Interviewer: The target is the UPF0102 protein A2Y40_02925, from unclassified Candidatus Margulisiibacteriota: MTTISKNIGDSGELLASQYLTEKSYIIRETNYHSKYGEIDLIAQDADTLVFVEVKNYSKSNYISLYNAISKHKQQKIIRTAKKYLLDKQIADMPSRFDVVLFEEGHFIEHIEGAFFI

The starting binder is a nanobody: QVQLVESGGGLVQPGGSLRLSCAASGFTSSIDEMAWFRQAPGKEREGVSWLSISDGSTTYVDSVKDRFTISRHNANNTVYLQMNMLKPEDTAIYYCAAFVRRLEGGRRVTRGYWGQGTQVTVSS

Here is the predicted structure of the unmutated complex.
């Protein structure tokens, strides 16, 4: 009981990885950190690089499920993504920012291109 | 074809100044952001400064704040980096970057582009 509650956040990222892999995405990185922030998953969908934010709510808070990512959080993700592109010397490759939503481990929605860089 | 061409690098003494330029050409749509990155010898590339074209906002890495200024020529795809109070640790190859927002297949994507770099050397 207690162990399951403590692992909900971790299981969300694992669930998202499984979901994306089943859609033929290639998982490049998990929990990528920079001094600017972090990105839950970095994946590739064919020719497109995908920076993924995962939300997994342990209790149903229906209003929270669809809240937009704050501009502050978006900026952290964007700066971390730019560092990733620089570190990997990636140029002229389309990239996008996705959100994958779970509620108590159940898939809710995959929002492709949730925001711009 | 898309090109970013940096210029203005060179050798300068500590405490000196340099102004870098980056000319962007061949873009078929508006550039949304331009930026400067650098790579010092034996180090990974790091971001230096960012300029949003849409709202004019600027951001700097802490180590250059108050010494470097990013700016652009009015409505041109040319960005500048004014570097003052230069230190030996500012020695690096400086790269210009441009980011373009597009709708591809109805999806929001971003494409990034990099120049070839210009050398800045700060030594006595």
């Amino acid at each position: 009981m207690t162990t399951i509650s403590k692992n909900i956040g971790d299981s969300g990222e694992l669930l998202a990885s499984q979901y994306l892999t089943e859609k033929s995405y290639i998982i490049r990185e998990t929990n990528y950190h920079s001094k600017y922030g972090e990105i839950d998953l970095i994946a590739q969908d064919a020719d497109t690089l995908v920076f993924v934010e995962v939300k997994n709510y342990s209790k149903s808070n229906y209003i929270s499920l669809y809240n937009a990512i704050s501009k502050h959080k978006q900026q952290k993700i964007i700066r971390t993504a730019k560092k990733y592109l620089l570190d990997k010397q990636i140029a002229d490759m389309p990239s996008r920012f996705d959100v994958v939503l779970f509620e108590e481990g159940h898939f809710i929605e995959h929002i492709e291109g949730a925001f711009f860089i | 074809q898309v090109q970013l061409v940096e210029s203005g690098g060179g050798l300068v003494q500590p405490g000196g100044s340099l102004r870098l330029s980056c000319a962007a050409s061949g873009f078929t749509s508006s550039i949304d952001e331009m930026a400067w990155f650098r790579q010092a010898p034996g180090k990974e590339r790091e971001g230096v400064s960012w300029l949003s074209i849409s709202d004019g906002s600027t951001t700097y890495v802490d180590s250059v704040k108050d010494r470097f200024t990013i700016s652009r020529h009015n409505a041109n795809n040319t960005v500048y980096l004014q570097m003052n109070m230069l230190k030996p640790e500012d020695t690096a190859i400086y790269y210009c970057a441009a980011f373009v927002r597009r709708l591809e297949g109805g999806r929001r994507v971003t494409r990034g582009y990099w120049g070839q770099g210009t050398q800045v050397t700060v030594s006595s």

Where do they meet?

Designer: The binder, largely through CDR3, covers the target's helix around Lys82 and Leu86, the loop and strand from Ala91 to Arg96, and the tail ending at Ile117. Numbering is sequential along each chain. Every structure here is predicted, and every outcome inferred from those structures rather than measured.

Interviewer: The starting design is our incumbent. What do R101K and E104M do in CDR3?

Designer: They bring a large predicted loss. Arg101 lies against target Phe116 and hydrogen-bonds to Ile117's backbone, while Glu104 only grazes target Pro94. The variant has no reliable pose, leaving the cause unclear.

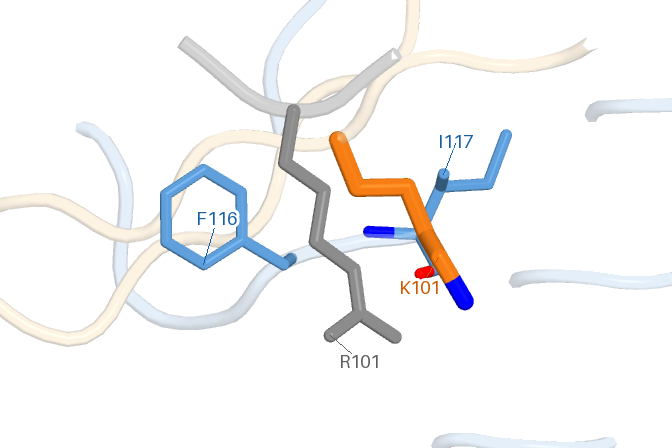
R101K overlaid on the incumbent's pose, with the old side chain gray, the new orange, and target Phe116 and Ile117 blue. Only one of the repeated predictions is pictured each time, with dashes for its possible hydrogen bonds; only those that persist from model to model count as bonds in the text.

Interviewer: And E33Q in CDR1 with R107S in CDR3?

Designer: Predicted affinity is far lower. Glu33 forms a salt bridge with target Lys82, as Arg107 does with target Asp45 and Glu112. The new pose is uncertain, but neutral side chains cannot preserve those charge pairings.

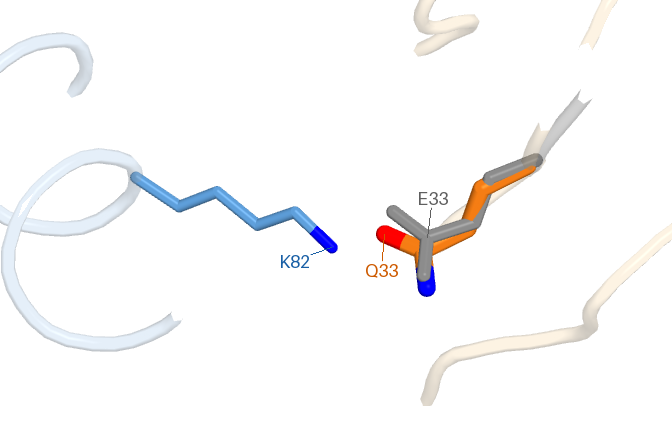
E33Q overlaid beside target Lys82.

Interviewer: What about T59N in CDR2, plus R102S and G112F in CDR3?

Designer: That trial underperforms in silico, with no dependable pose. In the incumbent, Thr59 hydrogen-bonds to target Arg79, Arg102 brushes target Phe116, and Gly112 pairs backbone to backbone with target Asp92. Adding a side chain might disturb that pairing.

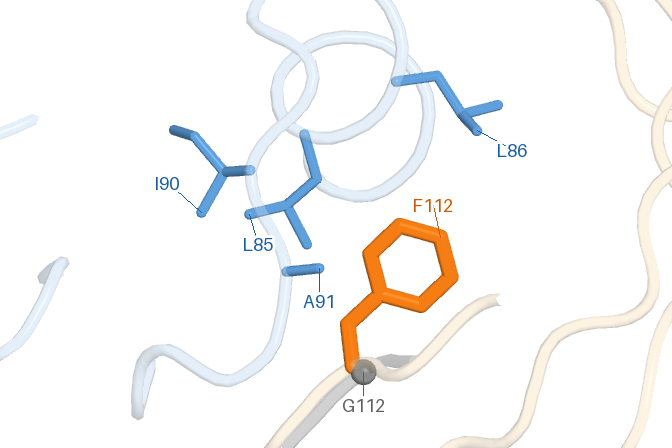
G112F near target Leu85, Leu86, Ile90 and Ala91.

Interviewer: E33V with R101L?

Designer: This is expected to be a much weaker binder. Its placement is unresolved, but these hydrocarbon side chains can supply neither the bridge to target Lys82 nor the hydrogen bond to Ile117.

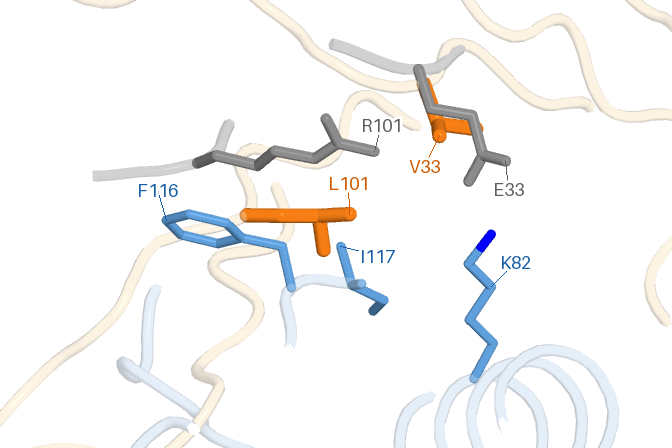
E33V and R101L overlaid near target Lys82, Phe116 and Ile117.

Interviewer: How do E33T and G112Y fare?

Designer: They give a predicted loss. Threonine lacks the charge that complements target Lys82, and tyrosine may crowd the target's Asp92 loop, though no trustworthy pose confirms it.

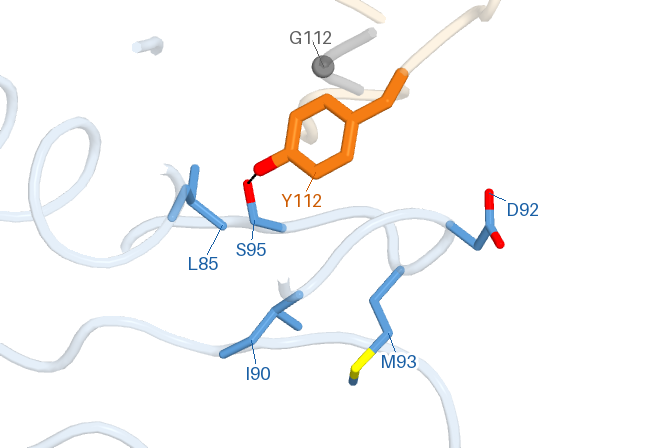
G112Y near target Leu85, Ile90 and Asp92.

Interviewer: D32R in CDR1, with G112I?

Designer: The pair underperforms badly in silico and cannot be placed confidently. Asp32 has no consistent target contact, so suspicion falls on branched isoleucine replacing flexible glycine, although the charge reversal could also matter.

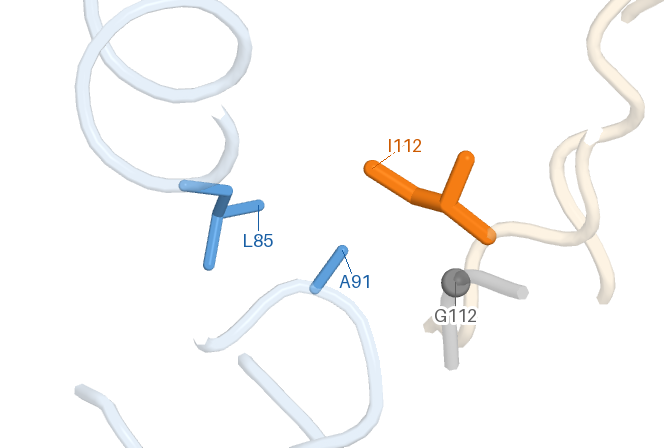
G112I beside target Leu85 and Ala91.

Interviewer: Within CDR3, what follows from F99Y, R102K and G112D?

Designer: A large predicted loss, with the pose in doubt. Phe99 rests on target Lys82, and Arg102 contributes little contact. An added hydroxyl, or a carboxylate near target Leu85, may be costly to bury.

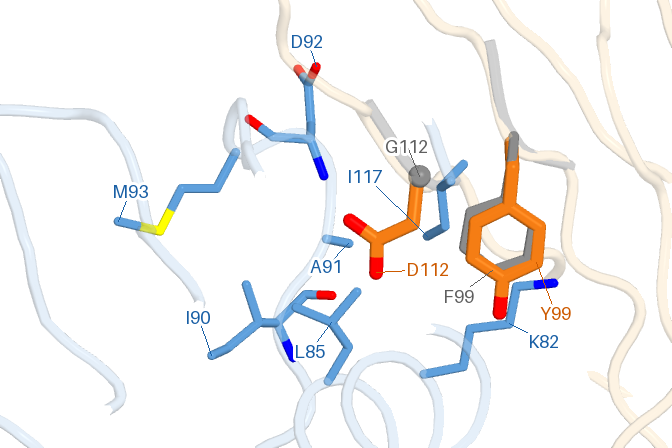
G112D and F99Y overlaid near target Lys82, Leu85 and Asp92.

Interviewer: E104L and R107Y?

Designer: Predicted affinity is much lower. Glu104 scarcely reaches the target, so losing Arg107's bridges to target Asp45 and Glu112 seems the likelier cause, but the new contacts are unresolved.

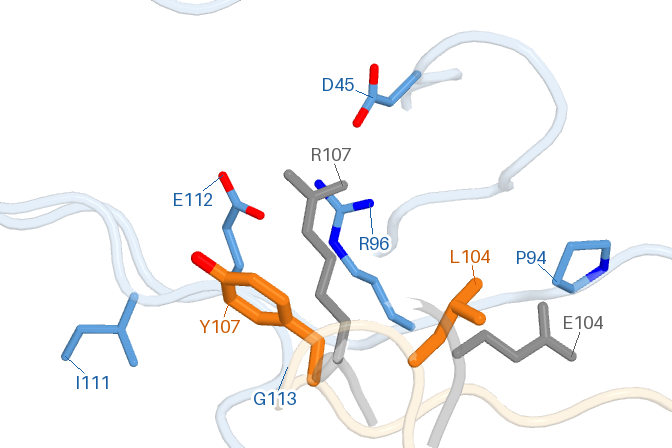
R107Y and E104L overlaid near target Asp45, Pro94 and Glu112.

Interviewer: What about R101S and T110V, both in CDR3?

Designer: They bring a predicted gain and become the incumbent. Val110 loses threonine's additional hydrogen bond to target Ser95, but keeps the backbone pairing with it and the packing on Ile117. Ser101 merely grazes target Ile117, so arginine's contacts are dispensable here. Exchanging hydroxyl for methyl at 110 plausibly suits nonpolar surroundings, though neither replacement is isolated.

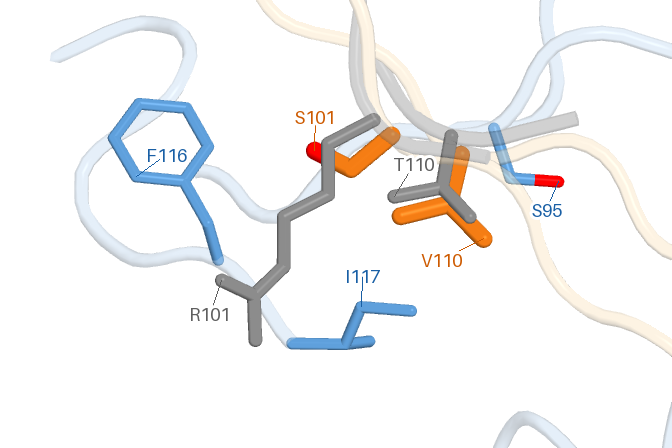
T110V and R101S near target Ser95, Phe116 and Ile117.

Interviewer: And S101G with V110F?

Designer: This is expected to be a much stronger binder, and both replacements carry forward. Phe110 keeps valine's contacts and adds packing on target Phe51, Leu85, Ser95 and Phe97, suggesting that the ring fills a hydrophobic pocket. Gly101 still only brushes target Ile117, though its flexibility might help. Elsewhere, binder Trp50 gains contact with target Tyr36.

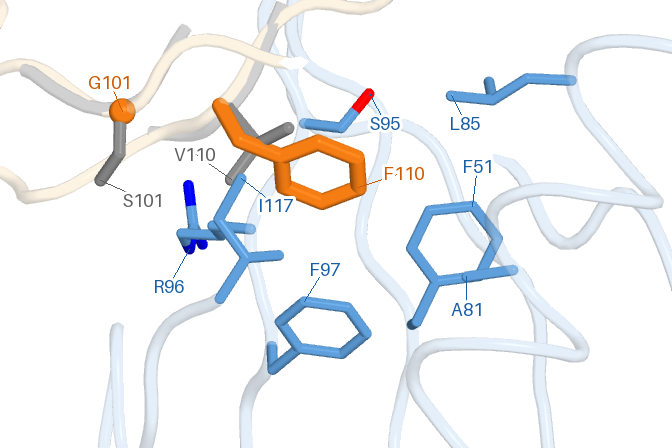
V110F and S101G with target Phe51, Leu85, Phe97 and Ile117.

Interviewer: V109I, F110L and Y113R, all in CDR3?

Designer: Predicted affinity is far lower. Leu110 no longer reaches target Phe51 or Leu85, and Ile109 keeps target Pro94 but loses Ser95. Arg113 trades a hydrogen bond for a salt bridge with target Asp92, while binder Arg111 stops packing there. An underfilled pocket may outweigh the new bridge.

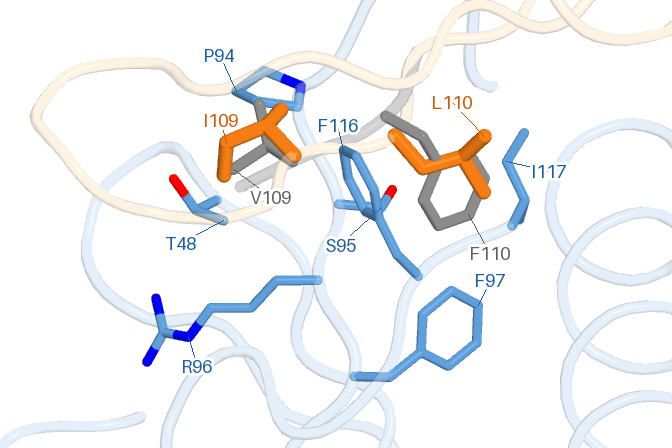
F110L and V109I near target Pro94, Ser95 and Phe97.

Interviewer: E33L with F110I?

Designer: A large predicted loss results, without a credible pose. Leucine cannot form the bridge to target Lys82, and isoleucine probably fills less of the pocket than phenylalanine.

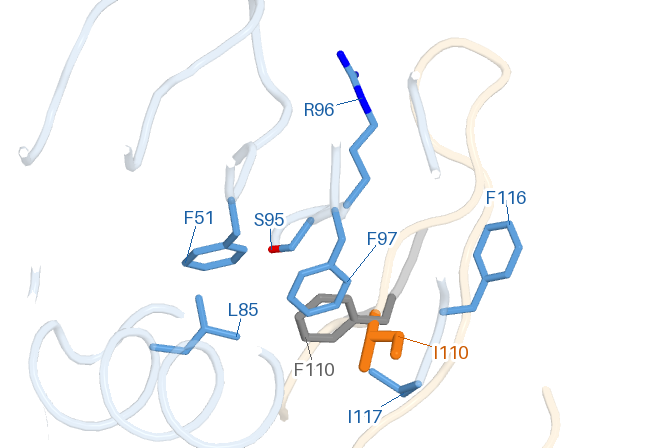
F110I overlaid among target Phe51, Leu85 and Phe97.

Interviewer: How about V109Y, G112H and Y113K?

Designer: They underperform sharply in silico. Tyr109 shifts from target Pro94 and Ser95 to Thr48 and Arg96. His112 meets target Leu85, Ile90 and Ala91, bonding to Ile90's backbone instead of Asp92's. Lys113 bridges to target Asp92 but loses tyrosine's packing. The new contacts apparently cannot replace the original fit along this loop.

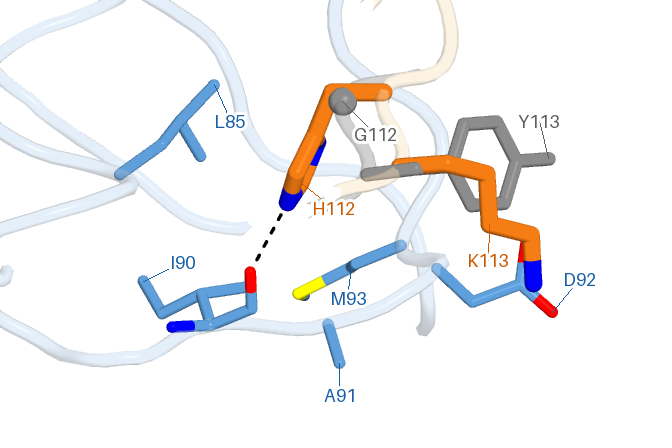
G112H and Y113K near target Leu85, Ile90 and Asp92.

Interviewer: D32N and V109L, with W50Y in CDR2?

Designer: Predicted affinity is higher, making this the incumbent. Asn32 packs against target Ile117, which aspartate only grazed; removing a negative charge near the target's C-terminus may help. Tyr50 keeps target Arg79 but loses Tyr36, and Leu109 moves from target Pro94 and Ser95 to Arg96. Binder Glu33 gains a bridge to target Arg79, while Arg108 and Phe110 add packing on target Gly113 and Arg96, respectively. No single replacement can take the credit.

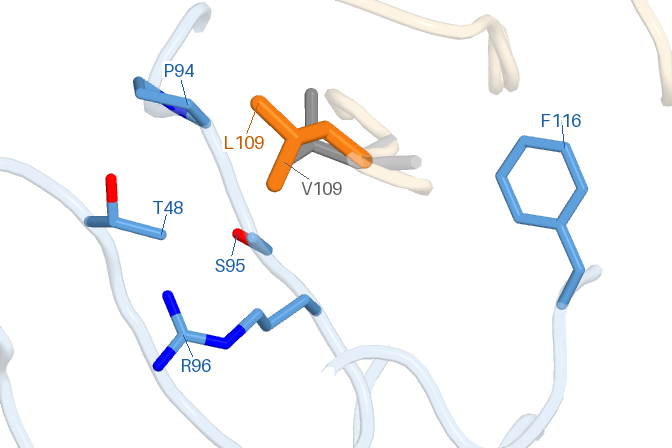
V109L near target Pro94, Ser95 and Arg96.

Interviewer: Y50V and F110N?

Designer: The variant is expected to be a far weaker binder, and its pose is unreliable. Small, polar asparagine seems ill suited to Phe110's pocket, and valine may fall short of target Arg79.

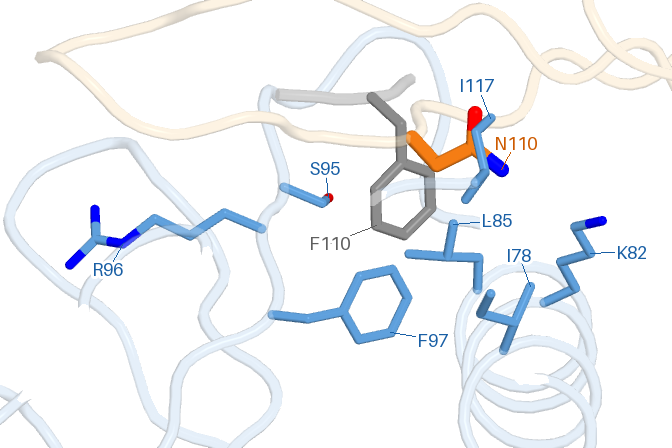
F110N overlaid near target Leu85, Phe97 and Ile117.

Interviewer: What do F99N, F110Y and Y113N give?

Designer: A large predicted loss, with no settled placement. The asparagines remove rings that rest on target Lys82 and Asp92, while Tyr110 may push a hydroxyl into nonpolar surroundings.

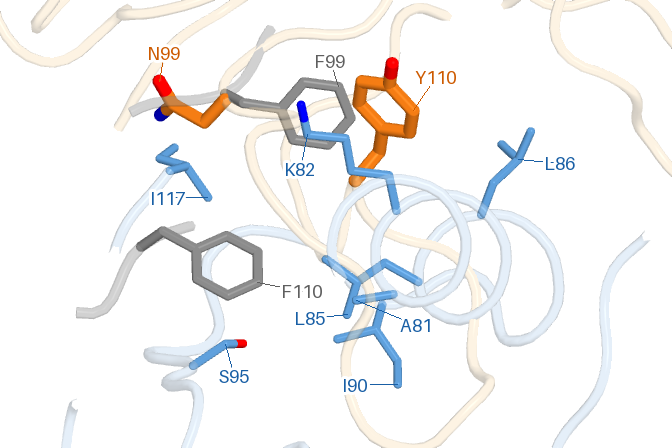
F110Y and F99N overlaid near target Lys82, Leu85 and Ile117.

Interviewer: N32L, with R108I and F110W in CDR3?

Designer: Predicted affinity is lower. Trp110 stays in the pocket, adding target Ala81 and Phe116 but losing Arg96, and Leu32 also reaches target Phe116. However, Ile108 loses arginine's hydrogen bond and packing with target Gly113, and binder Glu33 and Tyr50 release target Arg79. Extra hydrophobic contact seemingly fails to compensate.

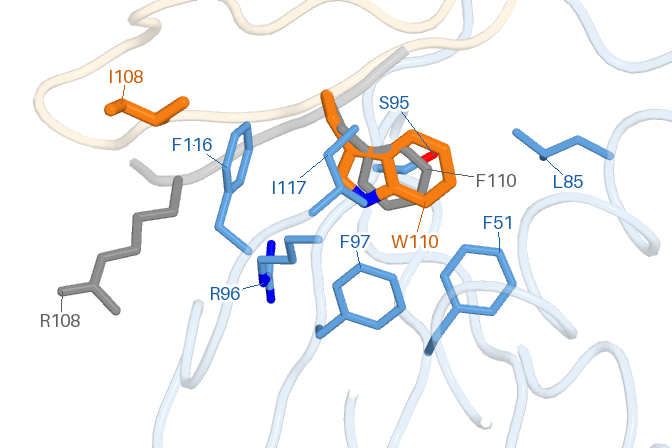
F110W and R108I near target Phe51, Phe97 and Phe116.

Interviewer: And G101Y with R111N, in CDR3?

Designer: That pair underperforms in silico. Tyr101 gains packing on target Phe116 and Ile117 and bonds to the latter's backbone. Asn111 hydrogen-bonds to target Asp92, but lacks arginine's salt bridge and its packing on Asp92 and Pro94. Despite other added contacts, binder Asn32 leaves target Ile117, and Glu33 and Tyr50 leave target Arg79, suggesting a less favorable overall fit.

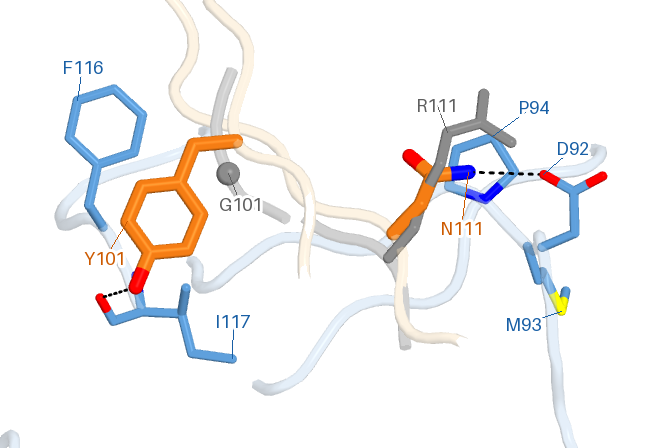
R111N and G101Y near target Asp92, Pro94, Phe116 and Ile117.

Interviewer: Which design is best overall?

Designer: The one carrying D32N, W50Y, R101G, V109L and T110F, which far outperforms the start in silico and has a confidently predicted interface: QVQLVESGGGLVQPGGSLRLSCAASGFTSSINEMAWFRQAPGKEREGVSYLSISDGSTTYVDSVKDRFTISRHNANNTVYLQMNMLKPEDTAIYYCAAFVGRLEGGRRLFRGYWGQGTQVTVSS

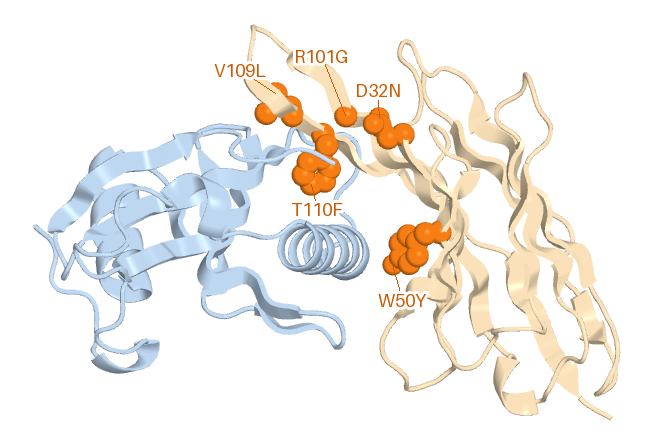
The final complex, target pale blue and binder pale orange, with side chains changed from the start as orange spheres.

Interviewer: What does this target want from a binder?

Designer: The predictions favor phenylalanine at binder position 110, with its ring among target Phe51, Leu85, Phe97 and Ile117 and its backbone paired with Ser95. They favor positively charged Arg111, compact Gly112 and aromatic Tyr113 around target Asp92, and Arg108 against the target's tail. Along the helix, they favor acidic Glu33 facing target Arg79 and Lys82, supported by the binder's aromatic Phe37, Tyr50, Phe99 and Trp114. Binder position 101 can stay small.

They disfavor designs that neutralize Glu33, add a side chain at 112, or exchange Phe110 for something smaller, more polar or bulkier. Because the replacements come in combinations, each single-position preference remains an inference.